The target is the YprB ribonuclease H-like domain-containing protein from Candidatus Aenigmatarchaeota archaeon.

Target sequence (residues written without a prefix): MVVFLDIETNSLHADIGSLVVAGFLSEKEEKFFFVDSPKEEKKVLEEVLEYLEKIKKEKIYIWNASFDIPFLISRCLRYGIKTKIFTQLKVIDLLKFSREVLRLSSNRLDDVSTFLGIEKNIRVTGRDIQKFYEEFLSGNIFMKEEIINHCRDDLISLSKFYEKVKDLVEAWEKKTKNFLF

Starting antibody Fv (H: for heavy and L: for light, each chain numbered sequentially): VH: DVQLQESGPSLVKPSQTLSLTCSVTGDSFGGRFWSWIRKFPGNRLEYMGFVDDAGIAYYNPSLKSRISITRDTSKNQYYLDLNSVTTEDTATYYCANVSGDYWGQGTLVTVSA VL: DIVLTQSPATLSVTPGNSVSLSCRASQSVKSFLHWYQQKSHESPRLLIKYASILMSGIPSRFSGSGSGTDFTLSINSVETEDFGMYFCQQVYNNLATFGGGTKLEIK

Here is the predicted structure of the unmutated complex.
Amino acid sequence: MVVFLDIETNSLHADIGSLVVAGFLSEKEEKFFFVDSPKEEKKVLEEVLEYLEKIKKEKIYIWNASFDIPFLISRCLRYGIKTKIFTQLKVIDLLKFSREVLRLSSNRLDDVSTFLGIEKNIRVTGRDIQKFYEEFLSGNIFMKEEIINHCRDDLISLSKFYEKVKDLVEAWEKKTKNFLF
Amino acid sequence: DVQLQESGPSLVKPSQTLSLTCSVTGDSFGGRFWSWIRKFPGNRLEYMGFVDDAGIAYYNPSLKSRISITRDTSKNQYYLDLNSVTTEDTATYYCANVSGDYWGQGTLVTVSA
Amino acid sequence: DIVLTQSPATLSVTPGNSVSLSCRASQSVKSFLHWYQQKSHESPRLLIKYASILMSGIPSRFSGSGSGTDFTLSINSVETEDFGMYFCQQVYNNLATFGGGTKLEIK
Repeated sequence: MVVFLDIETNSLHADIGSLVVAGFLSEKEEKFFFVDSPKEEKKVLEEVLEYLEKIKKEKIYIWNASFDIPFLISRCLRYGIKTKIFTQLKVIDLLKFSREVLRLSSNRLDDVSTFLGIEKNIRVTGRDIQKFYEEFLSGNIFMKEEIINHCRDDLISLSKFYEKVKDLVEAWEKKTKNFLF
Repeated sequence: DVQLQESGPSLVKPSQTLSLTCSVTGDSFGGRFWSWIRKFPGNRLEYMGFVDDAGIAYYNPSLKSRISITRDTSKNQYYLDLNSVTTEDTATYYCANVSGDYWGQGTLVTVSA
Repeated sequence: DIVLTQSPATLSVTPGNSVSLSCRASQSVKSFLHWYQQKSHESPRLLIKYASILMSGIPSRFSGSGSGTDFTLSINSVETEDFGMYFCQQVYNNLATFGGGTKLEIK
């Protein structure tokens, strides 16, 4: 079984921003860990790590794992949460694969998806997540569904990308170093 | 693809409860907010309310004392109950996700003696 | 309560011409406004989210603009398939209010 992971944050940097949602997609389920208020981030991170323990034997595919994994590590360290699990994961960075194997003019997932004929609903960009999360915290609960839908759309696009390049990715990952650890 | 389908009676007598079901197929039911909207004769749309991903419902204040929206995640269904109906509740009823991407086909409910 | 006033109530147009439909909110909804199309005997179809984001699969002749209280849906070179009802909806608060609609009909 393979698992896809995507996170949404309210900043690009973990020291000035925080987790908004972590999303997981597999053949078995989709799972979202949404931070309903900033004071709940520690609890949500602990739930995310519990889920990672359950799936640590599975391959985890991420678009730009150099963002998602360090962001999660840094937020966990901020709260004193143990981070050993991150050294035990089987993470494969599909952005790195795309750069090395496909030679496209853009390595944005949306652009790569368009090139491969993968349809995606146009909703909001990752840039809009900070704005939507601020509106959610101010009482517009529709923004929570919008943020989760963005995360879900990215996970679905990533899974469709994987299915199109599966044989190439599986050969490529055998000849590359493990991500970070 | 997500698909929504309304089901329930097409005729309800005044003072009875109007009960409708929305069945959701083709995607995950969880993590979405699910709404009921109705269209009156004369093409006026009214947002009736929604249920969030935790099962908490939010209602149009004009309906608050009469309306209930609930869900059953094990069946991928959510429900509308509208109590004490009158002929003014005659409308086409739609289920939709809150973002508005997915709508059911609509079901006409007539309230008549 | 937020009231959305759509004008005109009916707009007659010859195919090939361009039109603009107005939606005015009684108070600022920032950019939290959606536009729908509804043809006879069909469900509403989401055209535009958040004032100006064109939904996938909607023809590029549709566009939206505005913020605060004044919003416009524009259709360049109207086609025969575009006739029907158009509704705006605010998603600024949990009431999710709809406007009264504009009927676009053949002249």

Every structure and binding outcome described here was predicted by computer, and none was measured.

The first candidate carried H:G31→S in CDR-H1, where the glycine only grazed the target's E145, I148 and R152. The modelled interface improved. The serine hydrogen-bonded to E30 and R152 and rested against F32, suggesting that a small hydroxyl side chain could reach polar partners that glycine could not. This candidate became the reference, the design on which further replacements were built and judged.

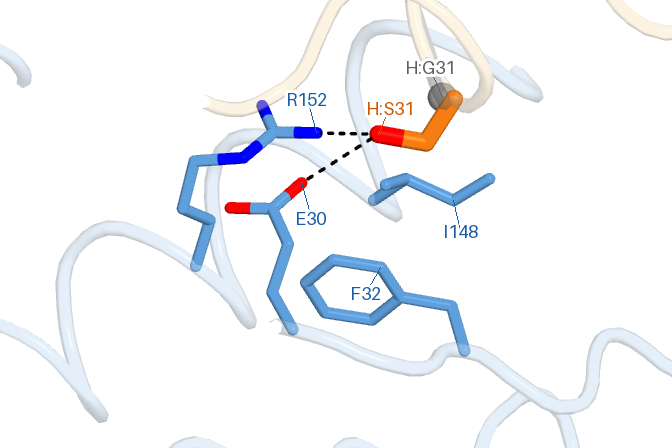
H:G31→S, with the old residue in gray, the new side chain in orange and target residues E30, F32, I148 and R152 in blue. In every panel, a dashed line is a polar contact in that particular model; the text goes by what most predictions agree on, which may be fewer bonds.

Next came L:N94→W in CDR-L3, replacing an asparagine that hydrogen-bonded to the backbone of G139 and I141. It was predicted to be deleterious. The tryptophan merely brushed F142, and new heavy-chain contacts with K144 and E145 did not compensate. Exposed backbone probably suited a compact amide better than a bulky ring.

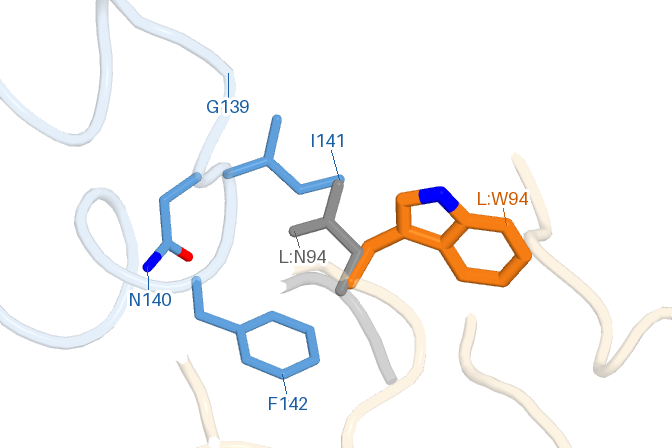
L:N94→W beside target residues G139, N140, I141 and F142.

H:R32→H + H:D53→G changed CDR-H1 and CDR-H2 together. The arginine had hydrogen-bonded to N149 and lain against the similarly charged R152, while the aspartate formed a salt bridge with K144. The pair was expected to hurt binding. Histidine hydrogen-bonded to E145, N149 and R152, but glycine made no lasting contact. The missing salt bridge was a plausible cause, though neither replacement was tried alone.

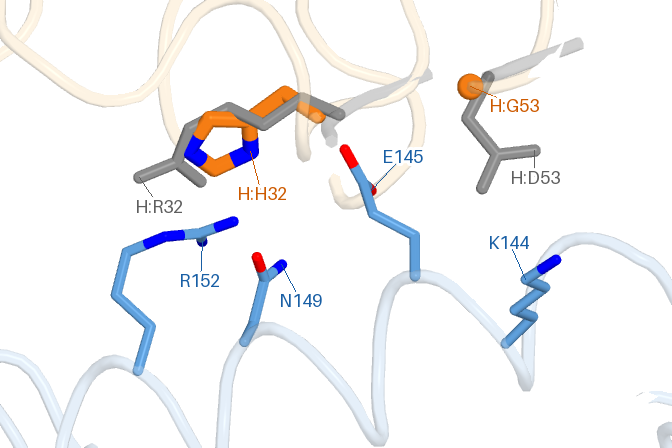
H:R32→H + H:D53→G with target residues K144, E145, N149 and R152.

In CDR-L3, L:V91→T altered a valine that leaned on F142 and hydrogen-bonded to N140 through its backbone. The prediction was neutral, so the reference stood. Threonine, nearly the same shape as valine, kept both interactions, and its hydroxyl found no new partner on the target.

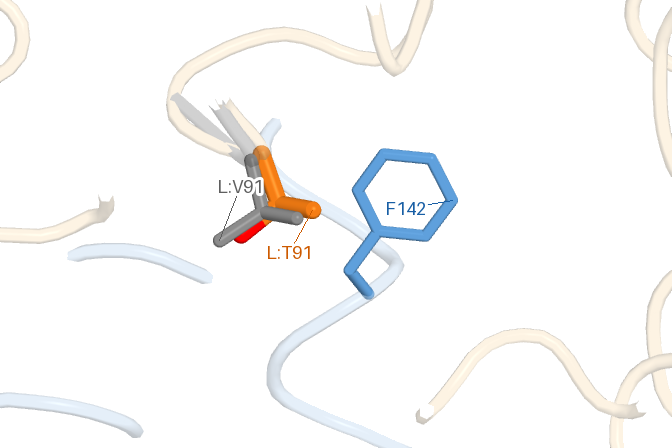
L:V91→T next to the target's F142.

H:R32→K + L:Y50→H revisited the arginine beside N149 and R152, along with a CDR-L2 tyrosine that touched V124, F132, M143 and E146 and hydrogen-bonded to that glutamate. The modelled interface deteriorated. Lysine preserved the bond to N149 and settled against E145, but histidine retained only F132. The smaller ring may have covered too little of this largely hydrophobic patch, although the lysine could also have contributed.

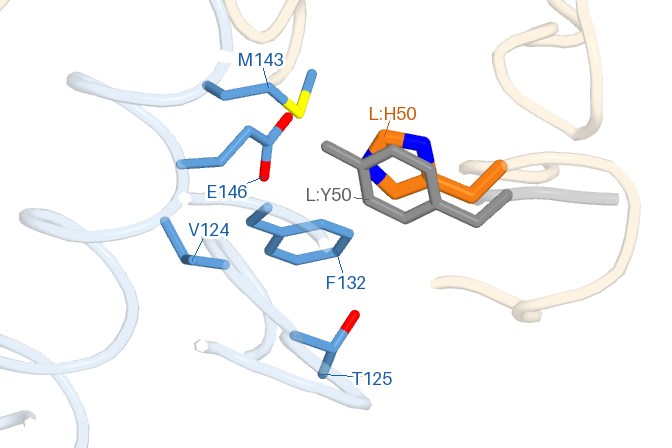
L:Y50→H among target residues V124, T125, F132, M143 and E146.

Another candidate combined H:A54→K + H:V98→A + L:I53→R. The CDR-H2 alanine had no stable partner, the CDR-H3 valine sat against F142, and the CDR-L2 isoleucine lay on R123 and V124. Together they were predicted to be beneficial, and all three entered the reference.

H:K54 formed a salt bridge with D36 despite the nearby positive charge of K144, and H:A98 still touched F142. L:R53 lay along I122, hydrogen-bonded to the R123 backbone and paired with D128, while L:S56 gained a backbone bond to N121. Reaching unused acidic residues likely helped, but the gain could not be assigned to any one replacement.

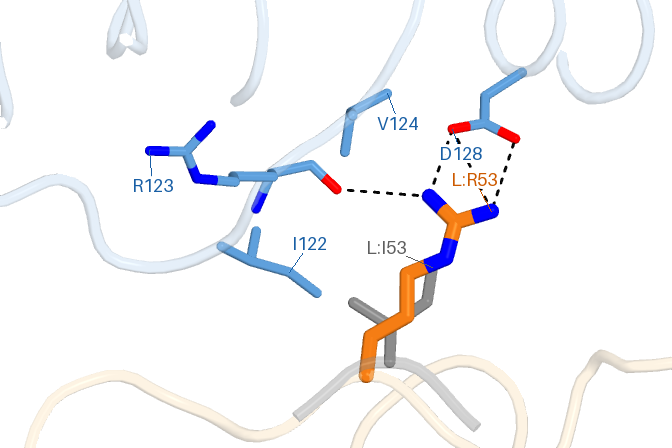
L:I53→R with target residues I122, R123, V124 and D128.

L:S56→M then replaced that CDR-L2 serine, which rested on N121 and bonded to it backbone to backbone. The modelled interface fared about the same, and serine stayed. Methionine kept the bond and extended to E119 and K120. A greasy side chain probably had little to gain from these charged loop residues.

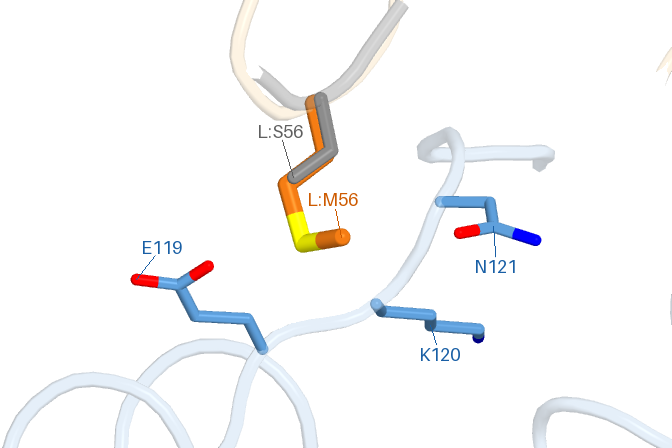
L:S56→M alongside target residues E119, K120 and N121.

H:R32→D + H:D53→W + L:R53→Q exchanged three charged residues: the arginine at N149 and R152, the aspartate paired with K144, and the arginine engaging I122, R123 and D128. This set was expected to hurt badly. H:D32 sat near the negative E145, H:W53 lay against D36 and K144 without a salt bridge, and L:Q53 had no steady hold on the target. Neighbouring hydrogen bonds to E30 and E145 vanished too. Poorer charge matching across both chains was the likely explanation.

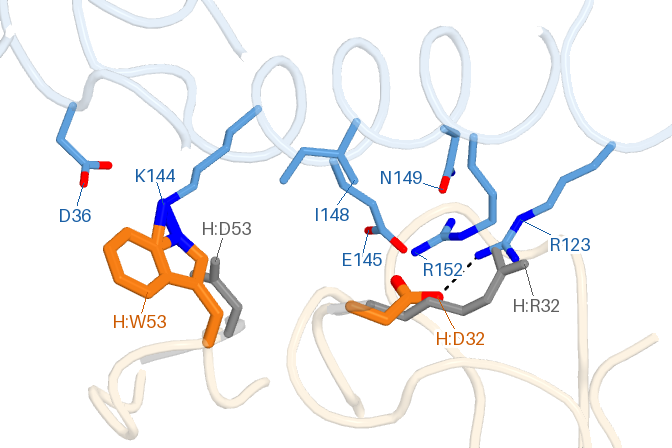
H:R32→D + H:D53→W with target residues including D36, K144, E145, N149 and R152.

Back in CDR-H1, H:S28→V + H:S31→R replaced serines that both hydrogen-bonded to E30, with H:S31 also engaging R152 and F32. The combination was predicted to be deleterious. Valine found no consistent partner, and arginine lay against N149 instead. The loop's backbone picked up bonds to E30 and R152, but H:R32 lost its hold on N149 and R152. Removing the hydroxyls while adding bulk seems to have pushed the loop into a less favorable arrangement.

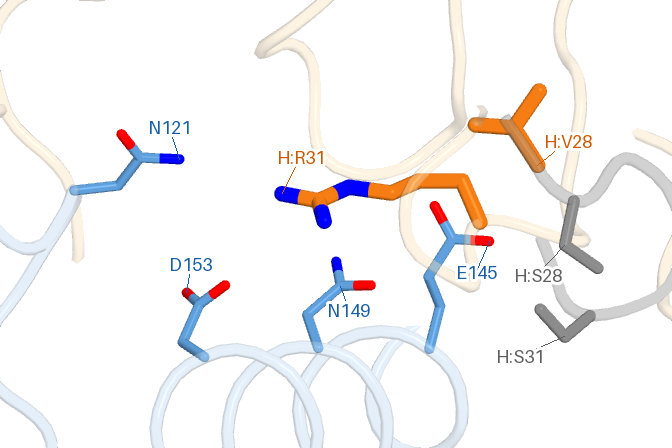
H:S28→V + H:S31→R, with the old binder overlaid on the new pose, near target residues N121, E145, N149 and D153.

H:F33→L + H:S99→K involved residues facing the same target helix. The CDR-H1 phenylalanine covered I141, K144 and E145, the CDR-H3 serine hydrogen-bonded to E145, E146 and N149, and both bonded to E145 through their backbones. Here the modelled interface deteriorated sharply. Leucine kept only the packing with I141 and E145, and lysine traded the serine's network for packing and a salt bridge to E146. Complementary charge was apparently a poor substitute for the original close fit.

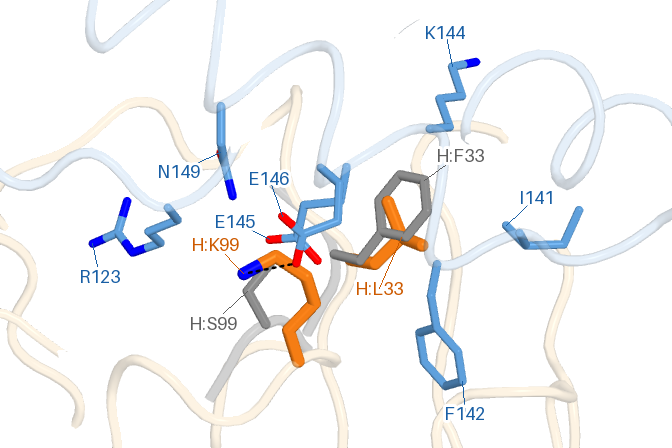
H:F33→L + H:S99→K with target residues including I141, K144, E145, E146 and N149.

On the light chain, L:F32→L + L:K49→Y changed a CDR-L1 ring touching F132, E135 and M143, and a framework lysine that lay on I122 and paired with E146. The predicted effect was neutral, and neither was kept. Leucine made only glancing contacts, while tyrosine rested on R123 and hydrogen-bonded to its backbone. Elsewhere, H:S99 gained a backbone bond to R123 and L:Y50 lost its bond to E146. Gains and losses may simply have cancelled.

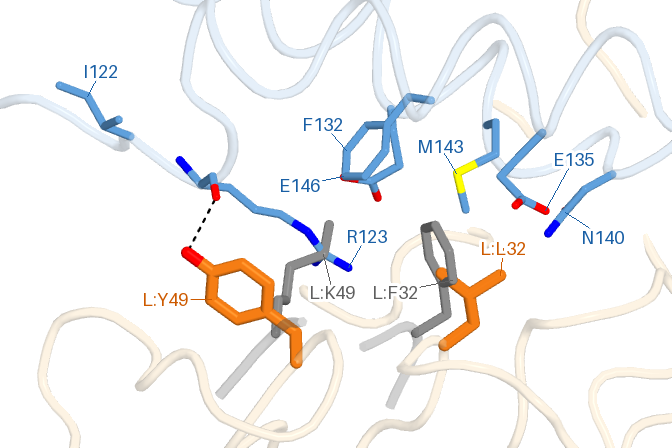
L:F32→L + L:K49→Y with target residues including I122, R123, F132, E135, M143 and E146.

H:D27→R + L:V91→Y replaced a CDR-H1 aspartate close to the like-charged E30, and the CDR-L3 valine, which by then offered only its backbone bond to N140. The pair was expected to help and joined the reference. Arginine hydrogen-bonded to the backbone of S26 and E27, although H:S28 lost its bond to E30. Tyrosine kept the N140 bond, nestled against F142, M143 and E146, and hydrogen-bonded to E146. Relief of repulsion and a ring filling space beyond the reach of valine or threonine could each have contributed.

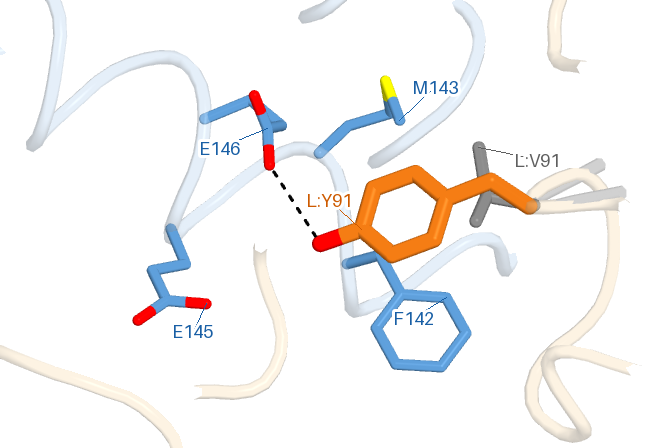
L:V91→Y with target residues F142, M143, E145 and E146.

With H:F33→N + L:R53→G, the residues exchanged were the ring over I141, K144 and E145 and the arginine at I122, R123 and D128. The modelled interface deteriorated. Asparagine held on to E145 alone, glycine scarcely reached R123, and H:S99 lost its backbone bond to E145. Reduced hydrophobic packing and the missing D128 salt bridge were both plausible costs.

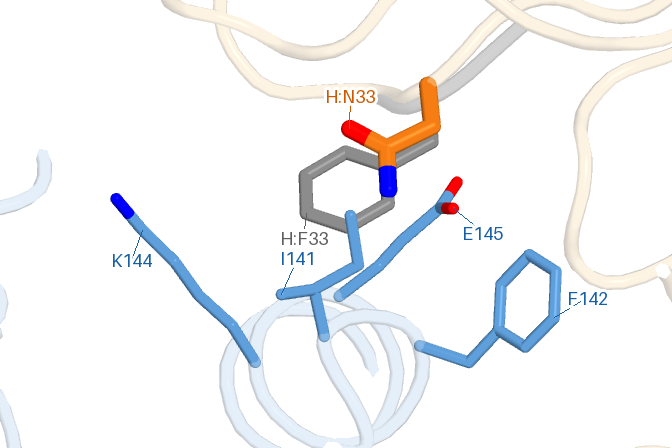
H:F33→N facing target residues I141, F142, K144 and E145.

H:S99→K + L:N93→L changed the serine bonded to E145, E146 and N149, plus a CDR-L3 asparagine that skimmed N140 and F142. This candidate was predicted to be deleterious. Leucine remained just as peripheral, while lysine again swapped the hydrogen-bond network for packing and a salt bridge to E146. That pattern pointed to the lysine as the likelier cause, without isolating it.

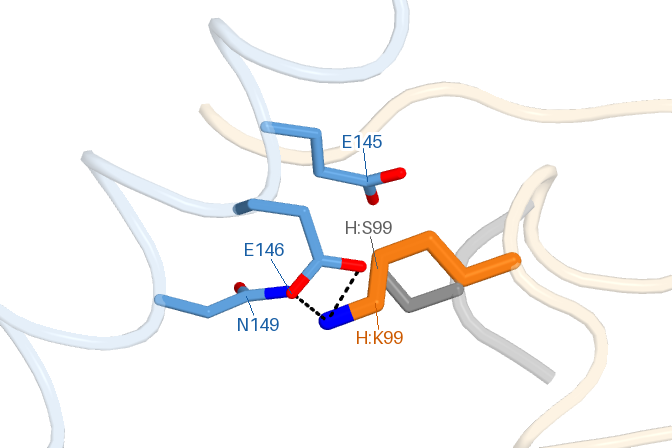
H:S99→K beside target residues E145, E146 and N149.

The best design overall carried H:D27→R + H:G31→S + H:A54→K + H:V98→A + L:I53→R + L:V91→Y. Its modelled interface was greatly improved over the starting one and was predicted with confidence.

Final sequence: VH: DVQLQESGPSLVKPSQTLSLTCSVTGRSFGSRFWSWIRKFPGNRLEYMGFVDDKGIAYYNPSLKSRISITRDTSKNQYYLDLNSVTTEDTATYYCANASGDYWGQGTLVTVSA VL: DIVLTQSPATLSVTPGNSVSLSCRASQSVKSFLHWYQQKSHESPRLLIKYASRLMSGIPSRFSGSGSGTDFTLSINSVETEDFGMYFCQQYYNNLATFGGGTKLEIK

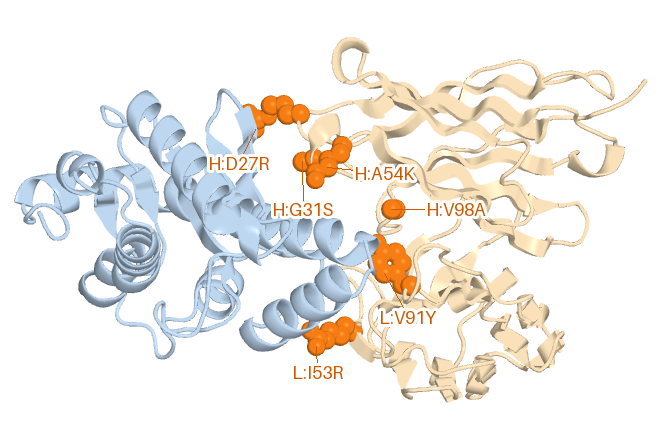
The final complex, with the target in pale blue, the binder in pale orange and side chains that differ from the start as orange spheres.

The predictions favored a binder built around the target helix from I141 to R152. Its hydrophobic end took aromatic side chains: H:F33, H:F50 and H:Y58 at I141, and L:Y91 across F142 and M143. Its polar stretch suited small hydrogen-bonding residues, with H:S99 at E145, E146 and N149, and H:S31 linking R152 to nearby E30. Around this core, the preferred design had L:Y50 against F132, the amide of L:N94 on exposed backbone, and matched charges: H:D53 with K144, H:K54 with D36, and L:R53 with D128.

The predictions argued against acidic side chains near E30 or E145, and against bulky ones at H:31, H:99 or L:94. Candidates that shrank the rings at H:33 or L:50, or gave up the salt bridges at H:53 or L:53, also fell behind, though most of this evidence came from combined replacements. Extra contact alone, as at L:56, brought no expected benefit. The favored side chains met a chemically suitable partner while leaving the central hydrogen bonds intact.